How does an antibody grip a surface where charged side chains, small polar groups and hydrophobic patches lie side by side? That was the problem posed by this site on a YcfA-like protein, spread over strands, loops and helices. Any polar group covered by a binder gives up water and needs a partner in return.

The target sequence was: MTAQKIFRDLGWTKTNESQCSIIYEKGFRTISFLRNSNDLNIVDSSGHIDMECLKAILQQCKELGWIDN

The starting antibody Fv was: VH: QVQLVQSGAEVKKPGSSVKVSCKASGGYSRNPPYHWVRQAPGQGLEWMGEILQRFGATDYNQRFKGRVTITADESTSTAYMELSSLRSEDTAVYYCARLEPLGEAVVIAIWGQGTLVTVSS VL: DIVMTQTPLSLSVTPGQPASISCRSSQSLVDINGDNKLHWYLQKPGQSPQLLIYEASNRASGVPDRFSGSGSGTDFTLKISRVEAEDVGVYYCMQTLQSPNTFGQGTKLEIK

In silico complex, binder last:
């Protein structure tokens, strides 16, 4: 199952896909995968990431080659 | 709906630089990515590059080999494309464009009106 | 760079008749999700390009259903079931699988 499908099933919308980044949004929450720096940025007022969202993030990192399978 | 309004036409001499602006109004995205595409008279479309302003991330078509610089100002919702060392073959209409989410895809869907840059001696 | 080749480069069509435009890429445009990163644009005379079809087969919002896209991998087709006067312009395919994004040469559609 691809990261895009996992994020979609969790109610996130992909708002950018390019060589610069992949970005998902849900309400005010934003998760940005920054391809040039191999890191990510999270905007969330709660400061919490639940385990389902963490699995989606992990899958995206795997697809980007940042993390081993 | 988002609208992209570009700066006016320019006439330039070879060897000089041009900076075209693209102001976004309306729309929802807090982090709008911008693309730049040009079209020489009677010719096809050529992708120049993109910027994701919030993170300072850019990607350029290597064909321009460092002559293009894309920047943006979040406070004014304005993107800029600067092309240096102008040549007569850089005469073209320059478009800014923006991605929109469509279903599960993200695709260039909103275009500025275009800016004619004429390079002549 | 991925080379995009359109055929024909020019097309003259009687109103009400179908039109078909081909786009071929130098390599597969299928991404990890199984999606074809191939899009179609129309540039009407004197206007900016406008999106018609995204990811090979999906109509953009407001695009009439007489426009359809098909194909996968390296071979793609845009069809207009019944050409109307407002369909005049230049049609471009564009790939977004890898940088630089690249366009086909364009297909000019004319009436008659």
């Amino acid at each position: 199952m691809t990261a895009q499908k996992i994020f979609r099933d969790l109610g996130w919308t992909k708002t950018n896909e390019s060589q610069c980044s992949i970005i998902y949004e849900k309400g005010f929450r934003t998760i940005s995968f920054l391809r040039n720096s191999n890191d990510l940025n999270i905007v969330d007022s709660s400061g919490h990431i639940d385990m389902e969202c963490l699995k989606a993030i992990l899958q995206q990192c795997k697809e980007l080659g940042w993390i081993d399978n | 709906q988002v609208q992209l309004v570009q700066s006016g036409a320019e006439v330039k001499k070879p060897g000089s630089s041009v900076k075209v602006s693209c102001k976004a109004s309306g729309g929802y995205s807090r982090n709008p990515p911008y693309h730049w595409v040009r079209q020489a008279p009677g010719q096809g479309l050529e992708w120049m590059g993109e910027i994701l302003q919030r993170f300072g991330a850019t990607d350029y078509n290597q064909r321009f080999k460092g002559r293009v610089t894309i920047t943006a100002d979040e406070s004014t919702s304005t993107a800029y494309m600067e092309l240096s060392s102008l040549r007569s073959e850089d005469t073209a209409v320059y478009y800014c464009a923006r991605l929109e989410p469509l279903g599960e895809a993200v695709v260039i869907a909103i275009w500025g009106q275009g800016t004619l840059v004429t390079v002549s001696s | 760079d991925i080379v995009m080749t359109q055929t024909p480069l020019s097309l003259s069509v009687t109103p009400g008749q179908p039109a078909s435009i081909s786009c071929r890429s130098s390599q597969s445009l299928v991404d990890i999700n199984g999606d074809n990163k191939l899009h179609w644009y129309l540039q009407k005379p004197g206007q900016s390009p406008q999106l018609l079809i995204y990811e090979a087969s999906n109509r953009a919002s407001g695009v009439p259903d007489r426009f359809s896209g098909s194909g996968s991998g390296t071979d793609f087709t845009l069809k207009i079931s019944r050409v109307e006067a407002e369909d005049v312009g230049v049609y471009y395919c564009m790939q977004t699988l890898q940088s630089p994004n690249t366009f086909g040469q364009g297909t000019k559609l004319e009436i008659k």

All the structures and binding outcomes here were predicted by computation, and none came from an experiment. I will call the antibody's residues heavy or light, numbered sequentially along each chain. Each round put one mutation into the incumbent, the best design so far.

## Round 1: heavy Y28F

When heavy Y28F was introduced, the predicted complex was tighter, and this became the incumbent. Neither ring at this CDR-H1 position touched the target steadily, so the benefit was presumably indirect. Elsewhere, heavy E50 gained a hydrogen bond to the backbone of target Q19, and the heavy T58 backbone gained one to target N36, although some other packing was lost.

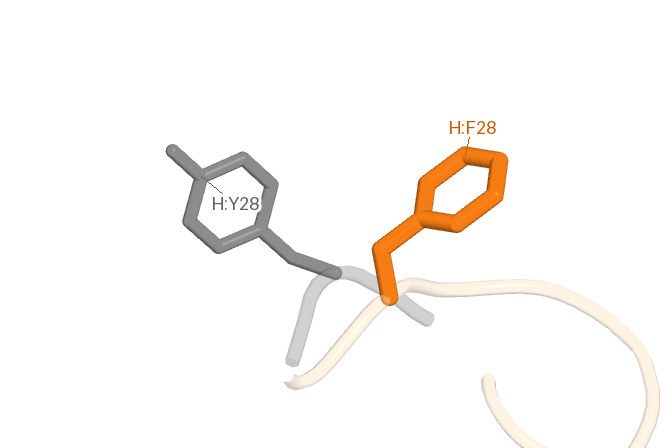
Heavy Y28F, with the old binder laid onto the new pose, has its old side chain in gray and its new one in orange; target residues, blue in close-ups, are too distant to appear. Here and below, any dashes link polar atoms that lie close in one sampled model; the text follows the consensus of the predictions, so the two can differ.

## Round 2: heavy F55T

Heavy F55T, placed in the incumbent, shifted predicted binding unfavorably and was dropped. The CDR-H2 phenylalanine had rested against target S32, L34 and N41, whereas threonine, probably too short to cover that patch, found no lasting contact. Heavy E50 also lost its hold on target Q19.

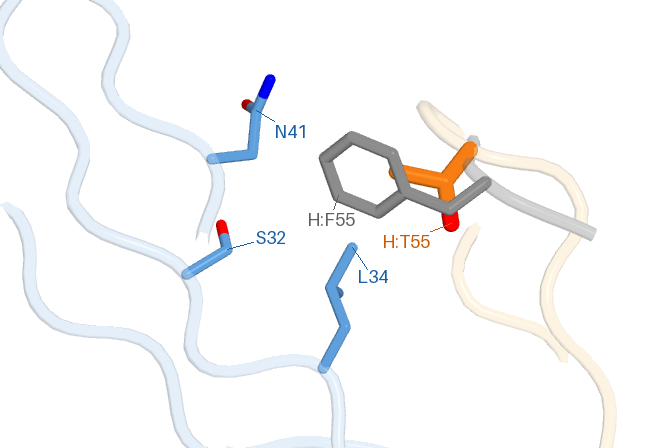
Heavy F55T is shown with target S32, L34 and N41.

## Round 3: light L97H

Carrying light L97H, the binder was expected to attach about as firmly, so the incumbent stayed. Leucine and histidine alike only grazed target Q19 from CDR-L3, which suggested that their chemistry mattered little there.

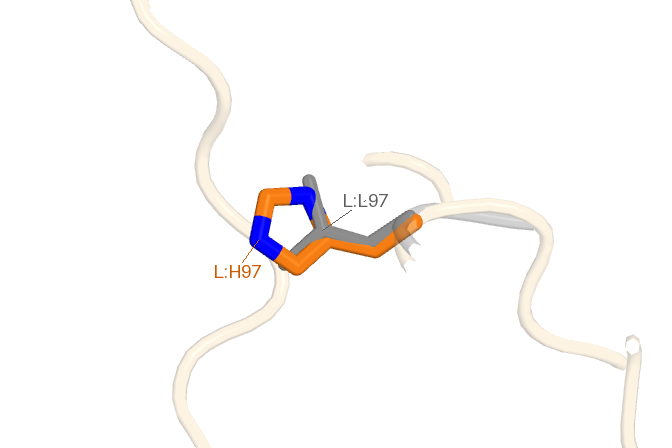
Light L97H is shown with no target residue near enough to draw.

## Round 4: light K37H

According to the prediction, light K37H made the binder no better or worse at holding the target, and it was set aside. The CDR-L1 lysine had formed a salt bridge with target E17 while sitting near the positive target K14. Histidine merely brushed target E17, so losing an attraction and a repulsion may have balanced out.

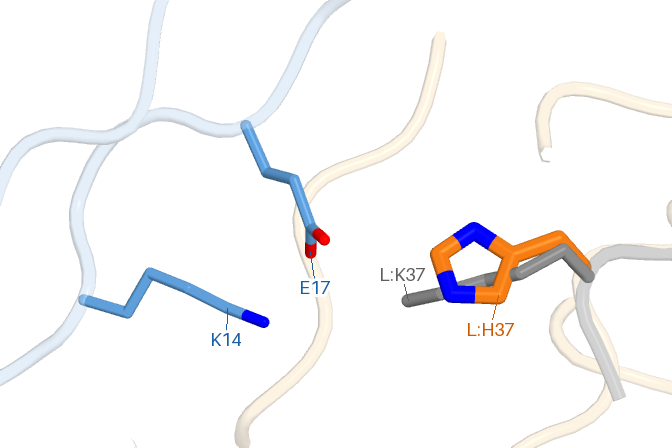
Light K37H is shown with target K14 and E17.

## Round 5: heavy P101V

For heavy P101V, the predicted call was enhanced binding, and the mutation was carried forward. Proline had made no stable contact from CDR-H3, but valine settled against target T15, and heavy V106 added packing on target E17. The branched side chain plausibly extended the loop's cover of this strand.

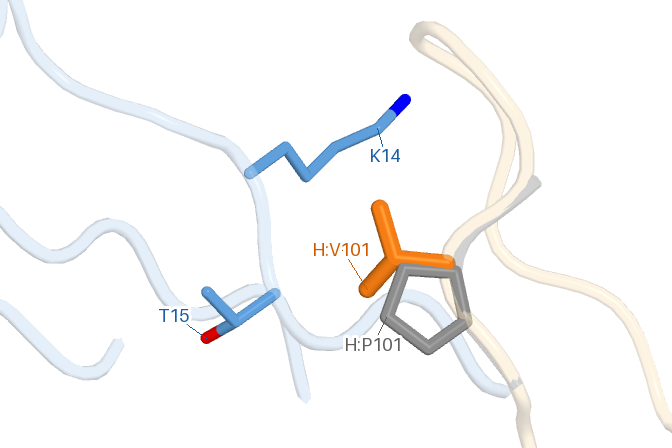
Heavy P101V is shown with target K14 and T15.

## Round 6: light N33D

With light N33D introduced, the modelled complex was essentially no different in strength, and the incumbent stood. The CDR-L1 asparagine had hydrogen-bonded to target T2 and Q4. Aspartate still lay against both but bonded only to target T2, so the other bond seemed dispensable.

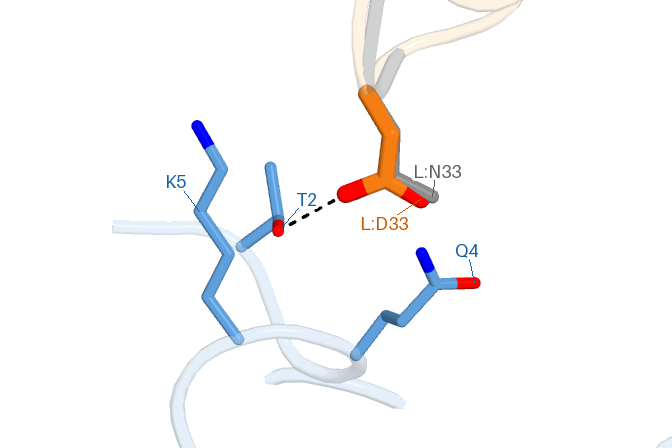
Light N33D is shown with target T2, Q4 and K5.

## Round 7: light Q98S

Light Q98S left computed binding about where it was and was not kept. Long or short, this polar CDR-L3 side chain only skimmed target Q19, apparently leaving little to lose.

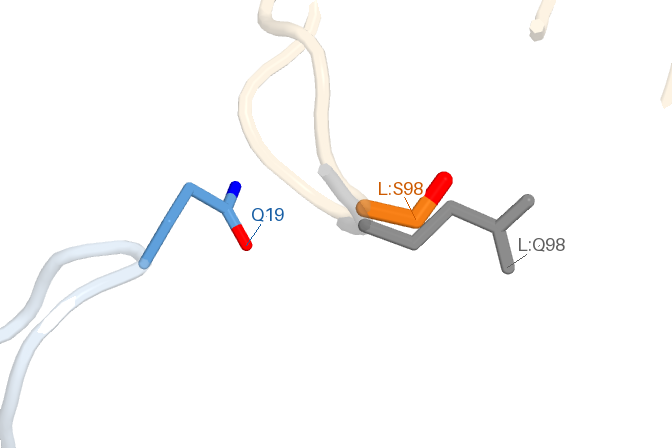
Light Q98S is shown with target Q19.

## Round 8: heavy E104Y

Carrying heavy E104Y, the binder was predicted to attach less firmly, so glutamate stayed. Its salt bridge from CDR-H3 to target R8, on a helix, gave way to simple packing, and a neutral ring probably could not replace the charge pairing. Heavy E50 also lost its bonds to the backbone of target Q19 and C20, which may have added to the cost.

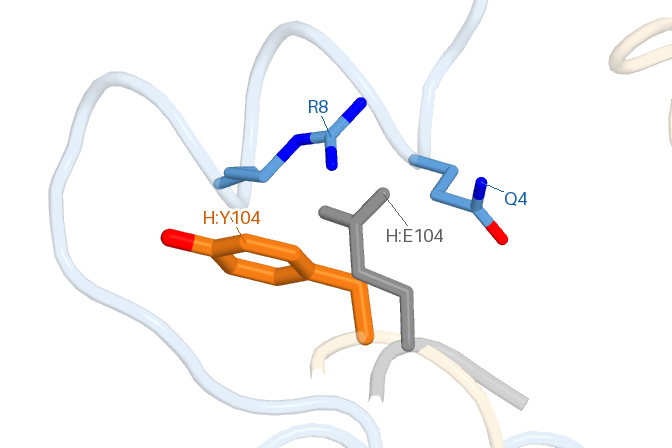
Heavy E104Y is shown with target Q4 and R8.

## Round 9: heavy R54K

By the prediction, heavy R54K left the binder about equally good at holding the target, and the incumbent remained. The CDR-H2 arginine had only glancing contact with target N41 and V43, and lysine with the latter alone. The swap preserved the charge at a seemingly peripheral position.

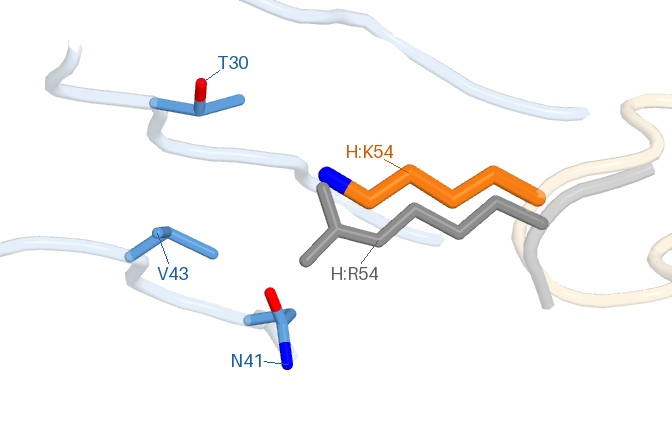
Heavy R54K is shown with target T30, N41 and V43.

## Round 10: heavy A57W

Next came heavy A57W, predicted to reduce binding greatly, and it was discarded. Alanine in CDR-H2 had scarcely reached target C20, while tryptophan pressed against target C20, L34, N36 and S37. Yet heavy E50 lost its bonds to the backbone of target Q19 and C20. The bulky ring may have won its contacts by displacing that loop.

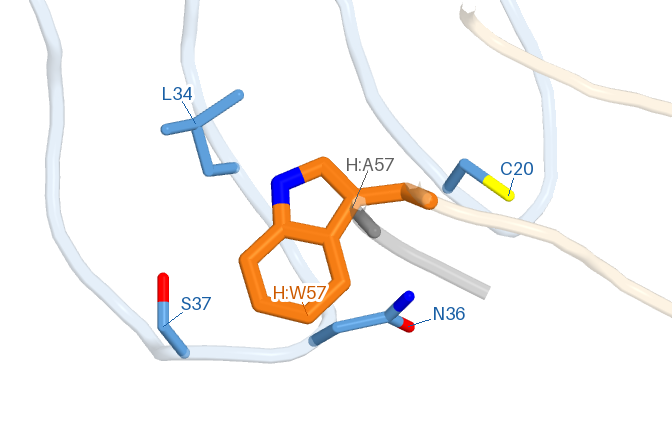
Heavy A57W is shown with target C20, L34, N36 and S37.

## Round 11: heavy E50Y

When heavy E50Y was introduced, the predicted complex was far weaker, and the incumbent held. This CDR-H2 glutamate had hydrogen-bonded to target S18 and to the backbone of target Q19 and C20. Of those bonds, tyrosine kept only the one to target S18. A carboxylate can accept several hydrogen bonds at once, which a hydroxyl on a large ring probably could not match.

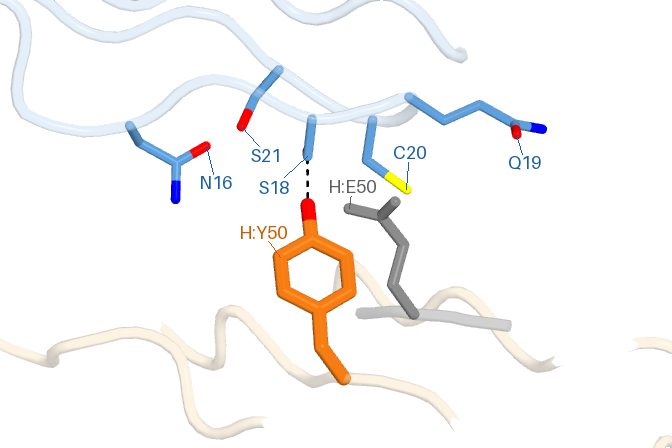
Heavy E50Y is shown with target N16, S18, Q19, C20 and S21.

## Round 12: heavy P33E

Heavy P33E, placed in the incumbent, shifted predicted binding favorably and was adopted. The CDR-H1 proline had simply leaned on target N16, whereas glutamate hydrogen-bonded to target N16 and S18. Giving that amide and hydroxyl a polar partner was the likely source of the gain.

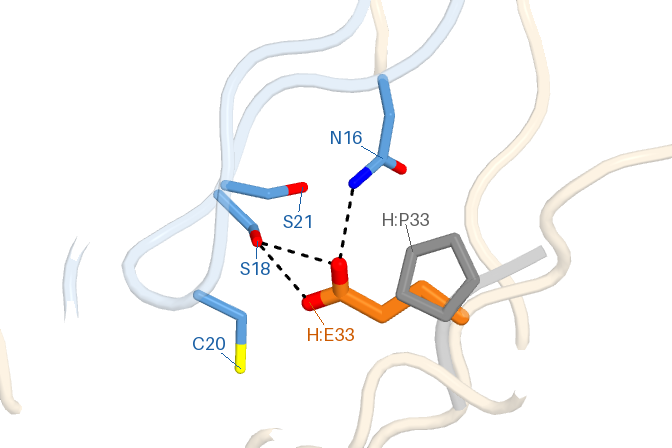
Heavy P33E is shown with target N16, S18, C20 and S21.

## Round 13: light I32F

Carrying light I32F, the binder was expected to attach with much the same firmness, so isoleucine stayed. Both CDR-L1 residues lay against target E63, and a larger hydrophobic group presumably offered that acidic side chain nothing more.

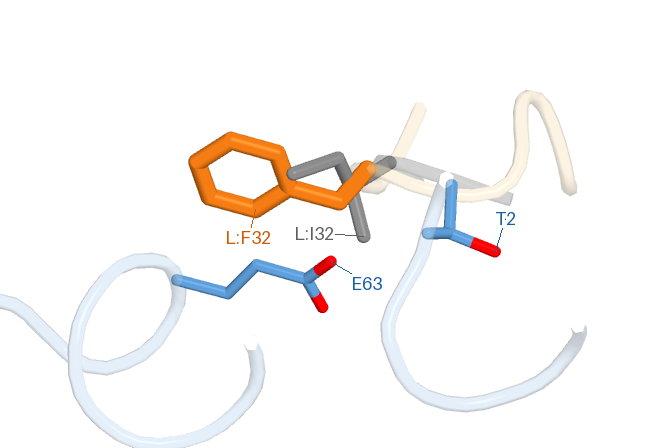
Light I32F is shown with target T2 and E63.

## Round 14: heavy L52I

According to the prediction, heavy L52I neither helped nor hurt the binder's hold appreciably, and it was left behind. Both isomers met target I23 from CDR-H2, so this hydrophobic contact appeared to tolerate either branching pattern.

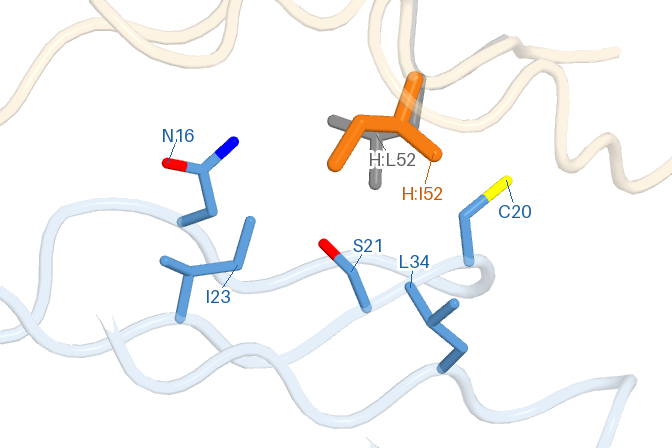
Heavy L52I is shown with target N16, C20, S21, I23 and L34.

## Round 15: heavy A57W

Heavy A57W returned, now alongside heavy E33; the predicted call was reduced binding, and alanine stayed. Alanine had nestled against target C20, and tryptophan reached target L34 and N36 as well. Heavy E50 again lost its grip on target Q19, supporting the inference that bulk here disturbed the neighboring hydrogen bonds.

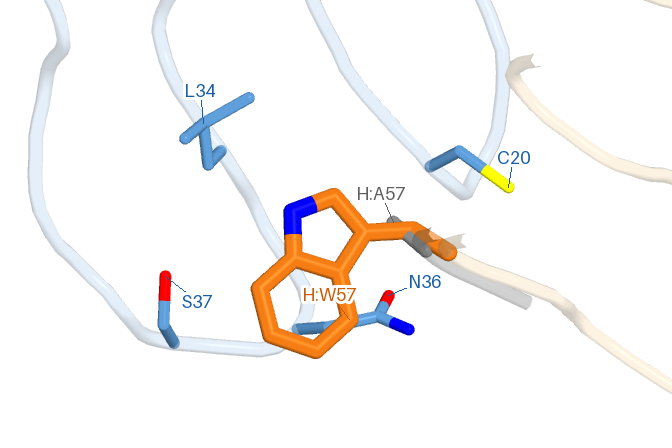
Heavy A57W is shown with target C20, L34, N36 and S37.

## Round 16: heavy T58D

With heavy T58D introduced, the modelled complex was about as tight, and the incumbent was retained. The threonine backbone in CDR-H2 had bonded to target N36, while aspartate only brushed target C20 and N36. A bond regained between the light T96 backbone and target Q19 may have compensated.

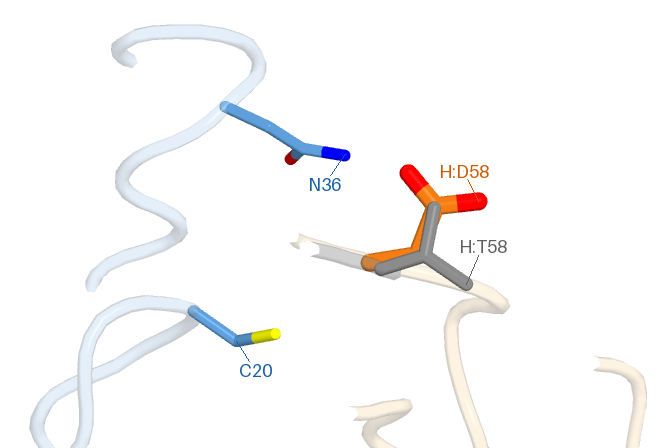
Heavy T58D is shown with target C20 and N36.

## What the predictions favored

The best design carried heavy Y28F, P101V and P33E. It was predicted to bind far better than the start, and its interface was modelled with confidence.

Its sequence was: VH: QVQLVQSGAEVKKPGSSVKVSCKASGGFSRNPEYHWVRQAPGQGLEWMGEILQRFGATDYNQRFKGRVTITADESTSTAYMELSSLRSEDTAVYYCARLEVLGEAVVIAIWGQGTLVTVSS VL: DIVMTQTPLSLSVTPGQPASISCRSSQSLVDINGDNKLHWYLQKPGQSPQLLIYEASNRASGVPDRFSGSGSGTDFTLKISRVEAEDVGVYYCMQTLQSPNTFGQGTKLEIK

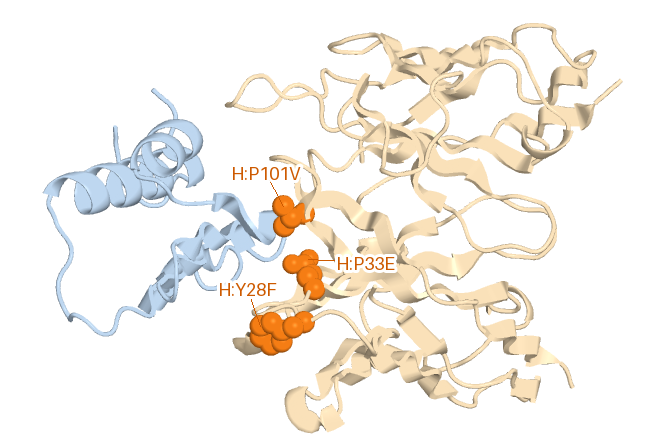
The whole final complex shows the target in pale blue and the binder in pale orange, with heavy Y28F, P33E and P101V as orange spheres.

Above all, the predictions favored hydrogen-bond acceptors facing target N16 through C20, supplied by glutamates at heavy 33 and 50. Every mutation that weakened predicted binding also broke the bond from heavy 50 to the backbone of target Q19, a suggestive pattern though no proof of cause.

Around that center, they favored an aromatic ring at heavy 55 over target S32, L34 and N41, a negative charge at heavy 104 opposite target R8, and valine at heavy 101 against target T15. Leucine or isoleucine served at heavy 52, and phenylalanine was preferred at heavy 28 without a direct contact to explain it. The light-chain mutations tried made little difference.

The changes to avoid were shrinking heavy 55 to threonine, trading the glutamate at heavy 50 or 104 for tyrosine, and crowding heavy 57 with tryptophan. In these models, extra packing did not make up for lost polar partners.